The starting design is a minibinder of 86 residues that lays its second helix across the target, an N-acetyltransferase domain-containing protein, with support from its first helix. All structures and outcomes here are computed predictions, not measurements.

Starting design: SEEEKLEELEELKEEEAEVKEEDSKTLKEIEVLYKELRKLEQSEDKEKNKKKIKELRKEIREKREKVNRGILELIALYAKEEEVSQ

Target: MSFQIREATIDDIDALCSLTKELKGSSISYEDMNNRLQFVQMSPFDFLYVYEEEETIFGLLGFRIRENLEDVTRYGEISIISVDSTIRRKGIGQVLMDYAEQLAKTHNCIGTWLVSGTNRLEAHPFYKKLGYEVNGYRFVKYF

In silico complex, binder last:
Amino acid sequence: MSFQIREATIDDIDALCSLTKELKGSSISYEDMNNRLQFVQMSPFDFLYVYEEEETIFGLLGFRIRENLEDVTRYGEISIISVDSTIRRKGIGQVLMDYAEQLAKTHNCIGTWLVSGTNRLEAHPFYKKLGYEVNGYRFVKYF
Amino acid sequence: SEEEKLEELEELKEEEAEVKEEDSKTLKEIEVLYKELRKLEQSEDKEKNKKKIKELRKEIREKREKVNRGILELIALYAKEEEVSQ
Repeated sequence: MSFQIREATIDDIDALCSLTKELKGSSISYEDMNNRLQFVQMSPFDFLYVYEEEETIFGLLGFRIRENLEDVTRYGEISIISVDSTIRRKGIGQVLMDYAEQLAKTHNCIGTWLVSGTNRLEAHPFYKKLGYEVNGYRFVKYF
Repeated sequence: SEEEKLEELEELKEEEAEVKEEDSKTLKEIEVLYKELRKLEQSEDKEKNKKKIKELRKEIREKREKVNRGILELIALYAKEEEVSQ
């Protein structure tokens, strides 16, 4: 089994757009994704990875290091995770989560966290099986 | 045997420690490079430093890739440790 997890490059933009469309249900333009990729590439706290098998991208992982001022600690935020729906059940989600957790450990984070929408009912058992606990609420206000 | 398992686990732990140490070293180098990059980008002469900024960004990307490979190596080592422990 040969796969690679690596940081996304400009050559991956079409795949990134496709994978985010599967997750959100709406399209992100090539230009907007390119700008986002450049932002990530210039940030010491932001990461965007792709899961690649034989030159085909089947998944993506967005990750952010969160510094806590009040506790002088770090968390690893899994800001986005998406796997190609046509090849689910090959364990790619697990591989990406394992990578994110080790990435967090390597950066001296005390743990990882993520926000999964209340309508993502199938994803919640997946995260609970991996040892994640629900311990708070996210309050959102749009302007 | 139990002794063979313990010896193999010790060897895997040594490899793990070496990768962790190299990753930590690389991350410190990356931190220094980001500090240099920030200084050049905040200077009034940043247009004059355009080539150096590009070179720093390339070096940072290469070192982040090195850490990425170390992370994948650690994951593989942990999987081997789990197999040996069973």

On binder helix 2, I71, L72, L74 and I75 cover a target helix around Y99 and Q102, while R64 forms a salt bridge with target E7. From helix 1, L27 meets target T106 and H107, and Y34 meets the target loop at S43 and P44. Each step makes replacements in the incumbent, the best binder so far.

The first step, R to W at position 57 and L to Y at position 74, comes out behind in the prediction. Both helix 2 aromatics keep their predecessors' target partners, M42 and Q102 respectively, but binder Y34 loses its hold on target S43. The added bulk may shift the fit.

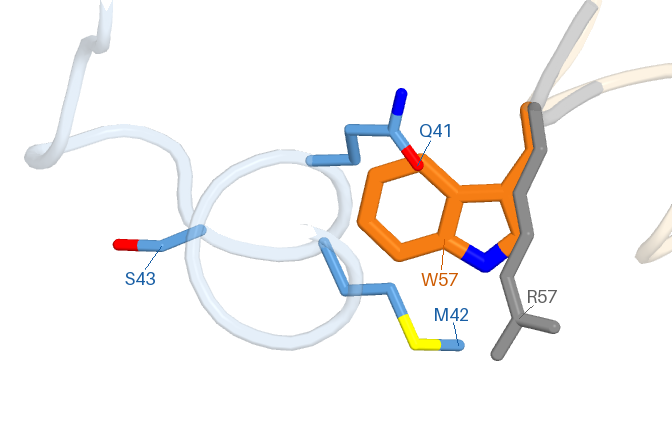
R57W near target Q41, M42 and S43, with the old side chain gray, the new one orange and the target blue. Dashes in these pictures mark polar contacts in a single prediction; the text follows the consensus of the predictions, so the two can differ.

With D to R at position 23 and R to W at position 64, the design underperforms badly in silico, and no reliable binding mode emerges. D23, on helix 1, only grazed target T106. R64 paired with target E7, lay against F47 and hydrogen-bonded to the backbone of S43 and D46. Tryptophan cannot reproduce that charged network, making it the likelier cause.

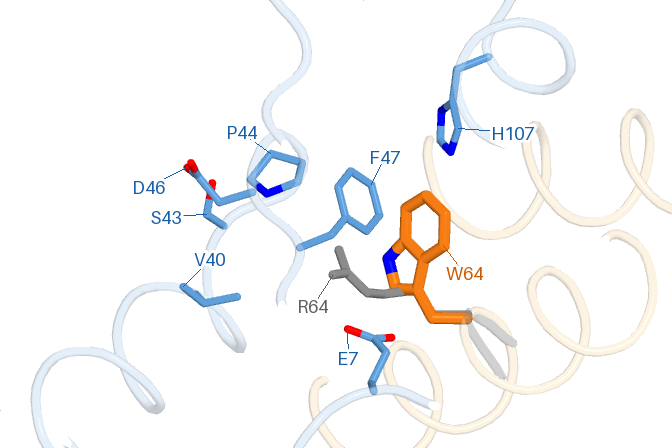
R64W laid onto the earlier pose, near target E7, S43, D46 and F47.

Replacing I with G at position 71 and Y with I at position 78 is predicted to destabilize the complex. I71 nestled among target Y99, Q102, L103 and T106, whereas glycine hardly reaches Y99 and Q102. Position 78, further along helix 2, skims Q102 either way. Lost hydrophobic packing is the probable cost, though binder N68 also switches hydrogen-bond partners.

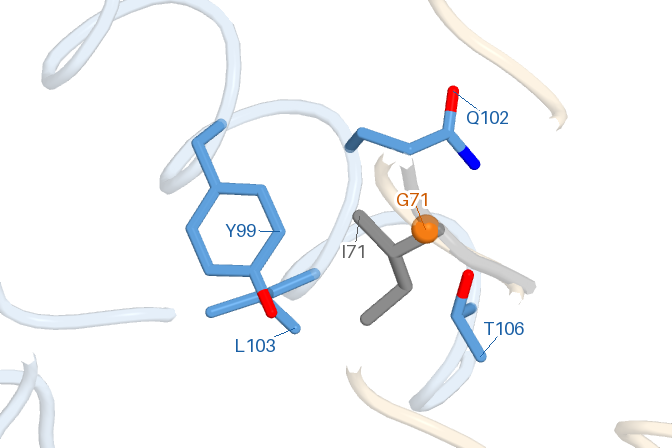
I71G beside target Y99, Q102, L103 and T106.

The modelled interface deteriorates sharply with Y to V at position 34 and Y to Q at position 78. Q78 gains a hydrogen bond to target Q102, but V34 keeps only target P44, giving up S43, and binder N68 loses its bond to the backbone of target I5. Valine may be too short to cover the loop.

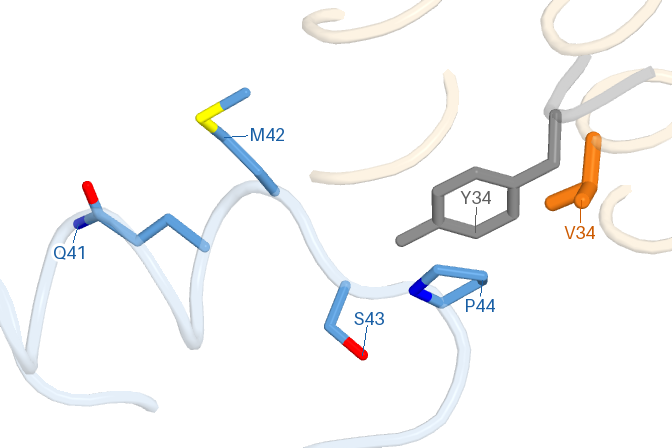
Y34V beside target M42, S43 and P44.

N to A at position 68, with I to V at position 75, comes out ahead in the prediction, and both are carried forward. N68, on helix 2, hydrogen-bonded to target I5 and Y99; alanine bonds to Y99 through its own backbone. V75 keeps target Q102 and trades Y99 for D98. Binder L72 gains target Q4, although Y34 loses its hydrogen bond to S43. Smaller side chains may let the helix settle closer, but neither replacement is tested alone.

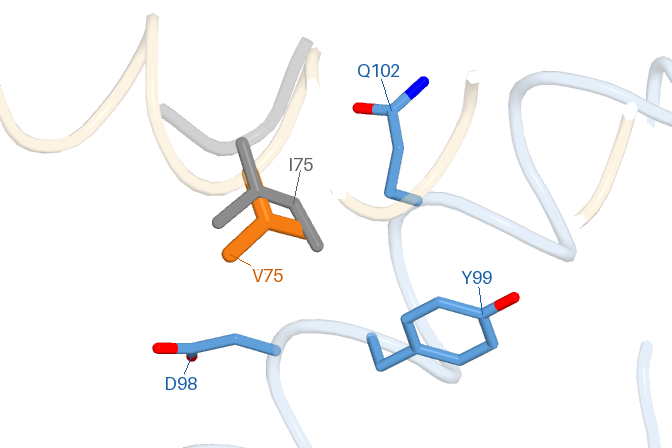
I75V beside target D98, Y99 and Q102.

A step taking D to N at position 23 and L to F at position 27 underperforms in silico. Position 23 still just brushes target T106. L27 touched both T106 and H107, while phenylalanine keeps only H107, suggesting that the ring fits this helix end less well. Binder E31 gains a salt bridge to target R74, and binder Y78 takes over from L74 on target Q102.

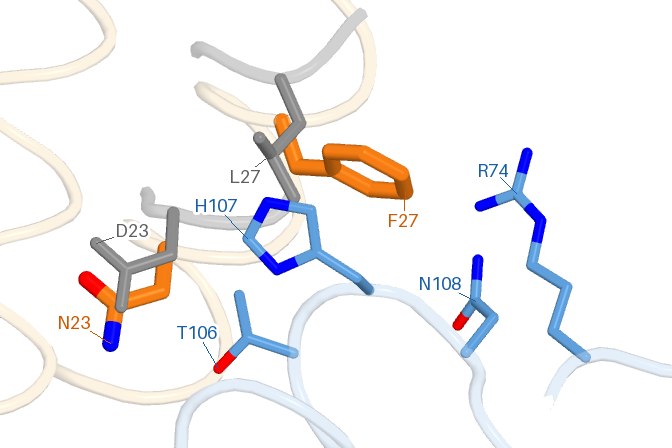
L27F and D23N near target R74, T106 and H107.

Y to M at position 34 and L to I at position 72 fall far behind in the prediction. Methionine retains the contact with target P44. L72 spanned target F3, Q4, I5 and Y99, but isoleucine reaches only I5 and Y99, and binder A68 loses its bond to Y99. Branching near the backbone may suit position 72 poorly, and the missing ring at 34 may also matter.

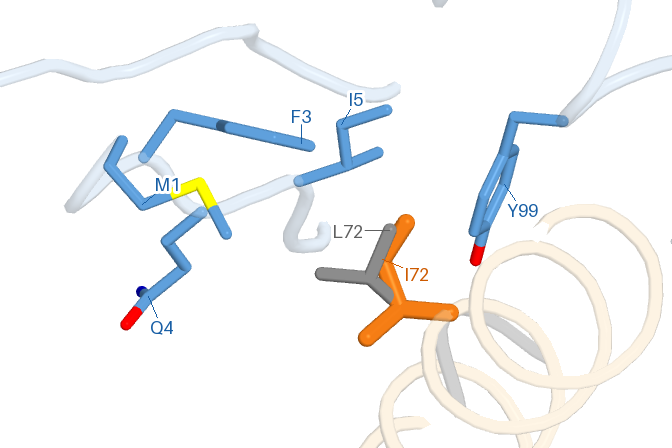
L72I beside target F3, Q4, I5 and Y99.

Changing Y to E at position 34 and L to E at position 72 is predicted to destabilize the complex severely. The model cannot place the binder with confidence. Both positions faced largely nonpolar target surfaces, P44 and the patch around F3 and I5, where burying a carboxylate is probably costly.

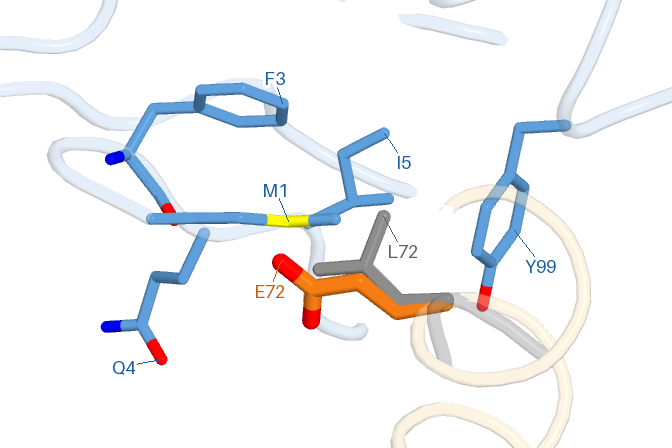
L72E laid onto the earlier pose, near target F3, I5 and Y99.

With V to S at position 75 and A to K at position 76, the modelled interface deteriorates. Valine's packing on target D98 and Q102 fades to glancing contact with serine. Its helix 2 neighbour, which scarcely met target M1 as alanine, reaches F3 as lysine. That gain apparently cannot offset the lost nonpolar bulk at 75.

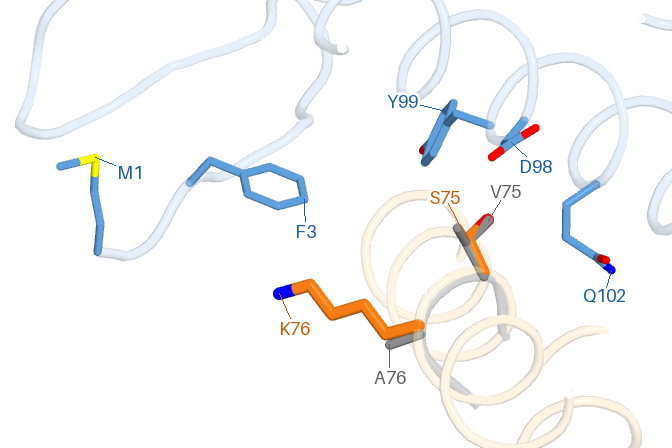
V75S and A76K near target F3, D98 and Q102.

L to H at position 27 and A to F at position 68 underperform heavily in silico, leaving no dependable pose. A68 sat close enough to target Y99 for a backbone hydrogen bond, so a phenyl ring may not fit. Histidine also puts a polar group where leucine rested on target T106 and H107.

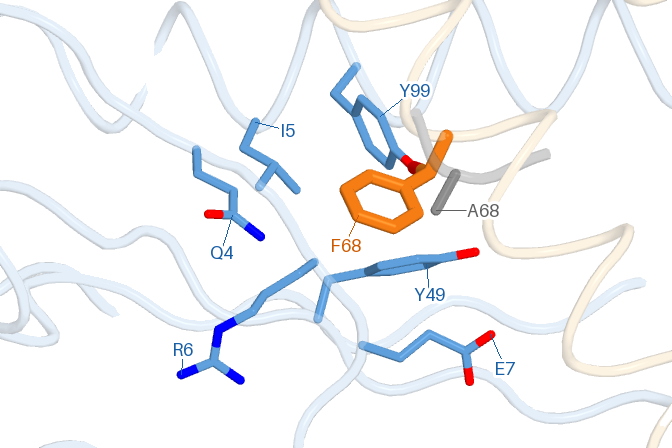
A68F near target I5, Y49 and Y99.

Y to T at position 34, with I to Q at position 71, comes out far behind in the prediction. The binder's placement becomes uncertain. Polar side chains replace both the ring on target P44 and the isoleucine against target Y99 and L103, plausibly weakening two hydrophobic anchors at once.

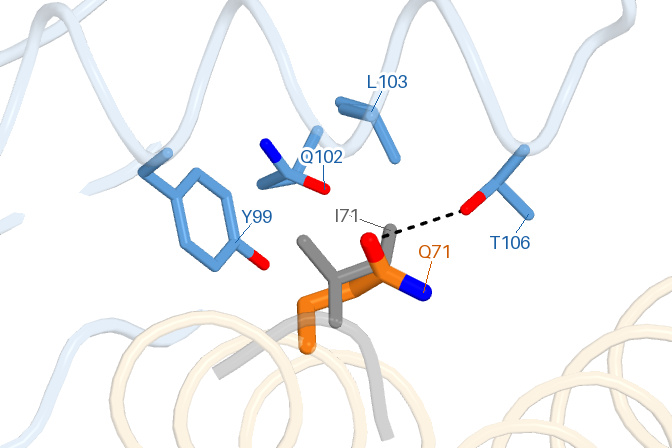
I71Q beside target Y99, Q102, L103 and T106.

Replacing Y with F at position 34 and E with Q at position 65 is predicted to stabilize the complex, and both join the incumbent. F34 covers target M42, S43 and P44, where tyrosine had retained only P44. On helix 2, Q65 keeps glutamate's packing and backbone hydrogen bond with target E7 while removing a negative charge beside it. Binder R64 adds a bond to the backbone of target V40, and A68 meets target Y49. Better packing and reduced repulsion could both contribute.

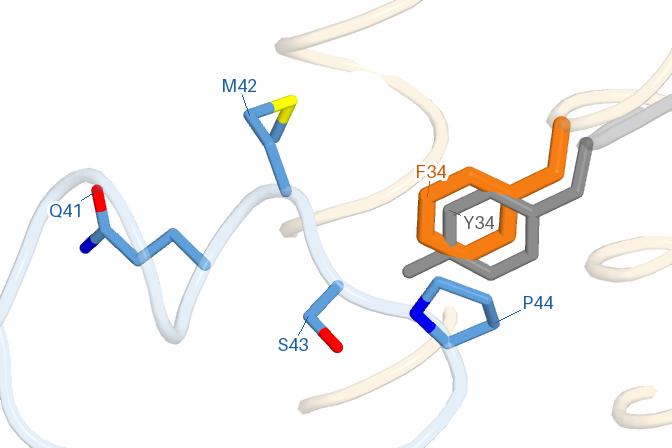
Y34F beside target M42, S43 and P44.

The modelled interface deteriorates greatly with F to V at position 34 and I to L at position 71. Valine leaves target S43 and P44 and barely reaches M42. Leucine keeps target Y99, L103 and T106 but drops Q102, and binder L27 slips off T106. New contacts with target Q41 and M42 do not compensate. Valine again appears too small, though leucine may share responsibility.

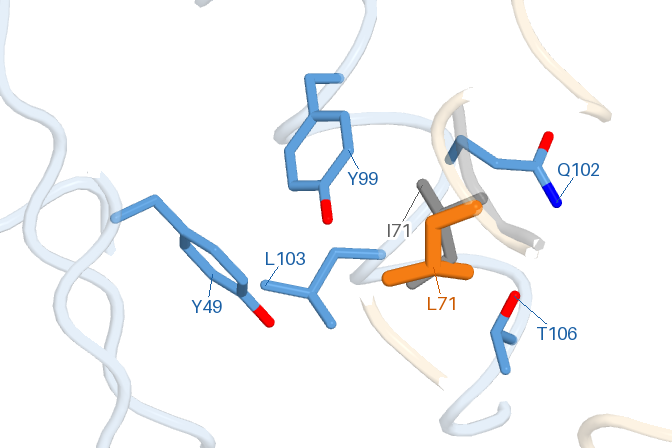
I71L beside target Y99, Q102, L103 and T106.

R to K at position 57 and L to F at position 72 finish about level in the prediction, so the incumbent stays. Lysine rests on target M42 as arginine did. Phenylalanine keeps target F3, Q4 and I5 but loses M1 and Y99, while binder I60 and R64 pick up target M42 and Q41. A large hydrophobe of another shape seems tolerable at 72.

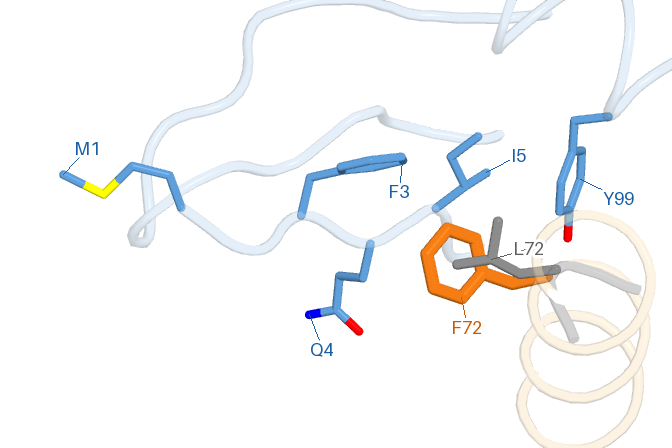
L72F beside target M1, F3, Q4, I5 and Y99.

Q to L at position 65 and I to R at position 71 are predicted to destabilize the complex greatly, and no credible pose remains. Leucine lacks the polar group that glutamine offered the backbone of target E7. Arginine brings a long, charged chain to the snug site by target Y99 and L103, probably the greater disruption.

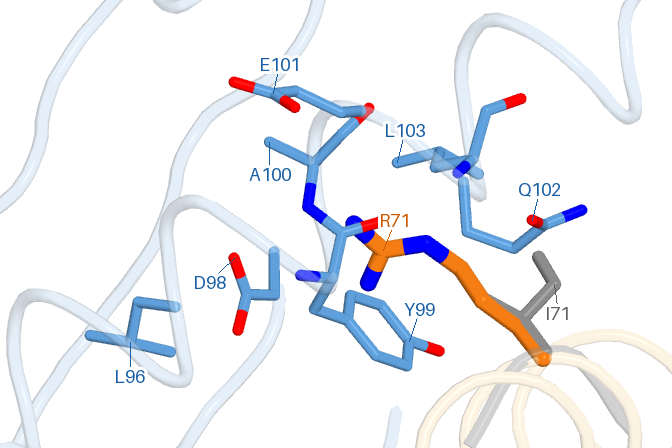
I71R laid onto the earlier pose, near target Y99, Q102 and L103.

With L to N at position 72 and A to K at position 76, the design underperforms in silico. N72 keeps target Q4 and hydrogen-bonds to the I5 backbone, but abandons M1, F3 and Y99. K76 exchanges packing on target M1 for a bond to the F3 backbone. These hydrogen bonds seem a poor substitute for hydrophobic coverage.

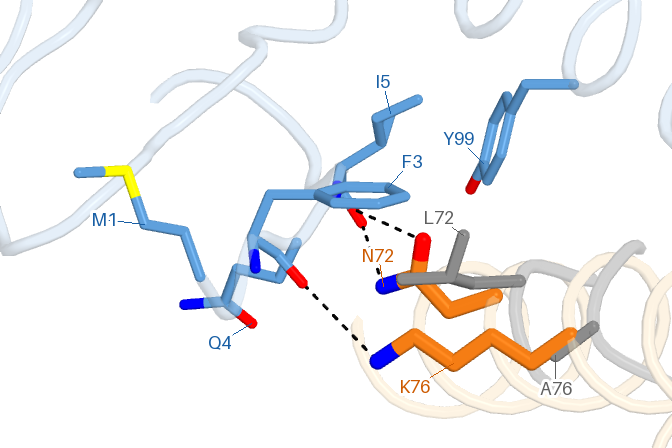
L72N and A76K near target M1, F3, Q4 and I5.

R to K at position 64 and L to A at position 72 come out far behind in the prediction. Lysine preserves the salt bridge to target E7, the packing on F47 and the backbone bonds to V40 and S43, swapping D46 for Q41. Alanine retains only target Y99, uncovering M1 through I5. That looks like the larger loss, although lysine's effect is not isolated.

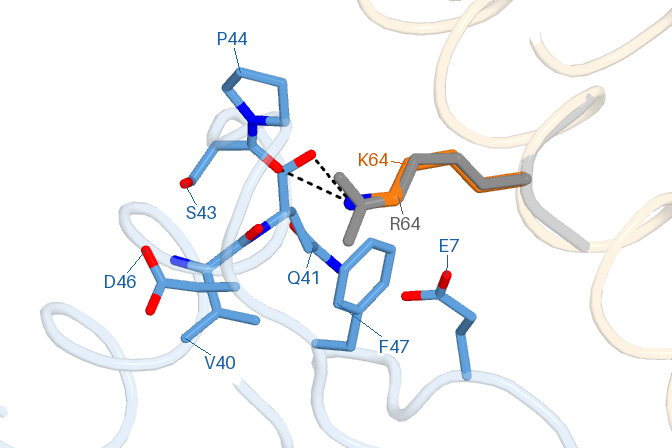
R64K near target E7, V40, Q41, S43, D46 and F47.

The best design overall carries F34, Q65, A68 and V75. It comes out far ahead of the start in the prediction, with a confidently modelled interface.

Final design: SEEEKLEELEELKEEEAEVKEEDSKTLKEIEVLFKELRKLEQSEDKEKNKKKIKELRKEIREKRQKVARGILELVALYAKEEEVSQ

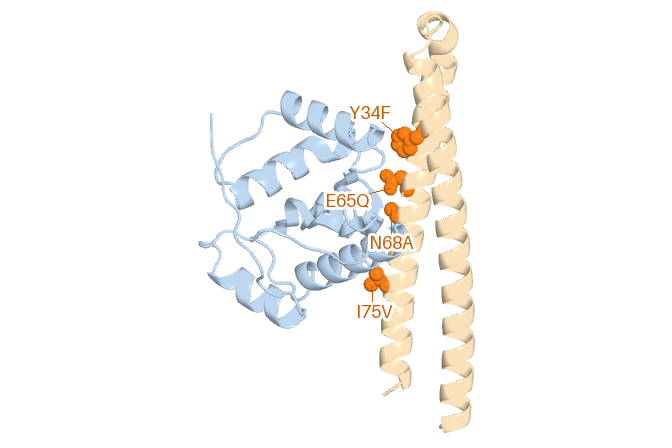
The final complex, target pale blue and binder pale orange, with side chains that differ from the start as orange spheres.

Since all replacements came in pairs, individual preferences are inferred. The predictions favor a hydrophobic core on binder helix 2: isoleucine at 71 against target Y99, Q102, L103 and T106, and leucine or perhaps phenylalanine at 72 over F3, Q4 and I5. Around it, they favor small alanine at 68, compact valine at 75, arginine at 64 for target E7 and the nearby backbone, and neutral, polar glutamine at 65. On helix 1, they favor phenylalanine at 34 across target M42 to P44, and leucine at 27 by T106 and H107. They argue against small, polar or charged side chains at 34, 71 and 72, bulky rings at 64 and 68, and trading nonpolar packing for extra hydrogen bonds.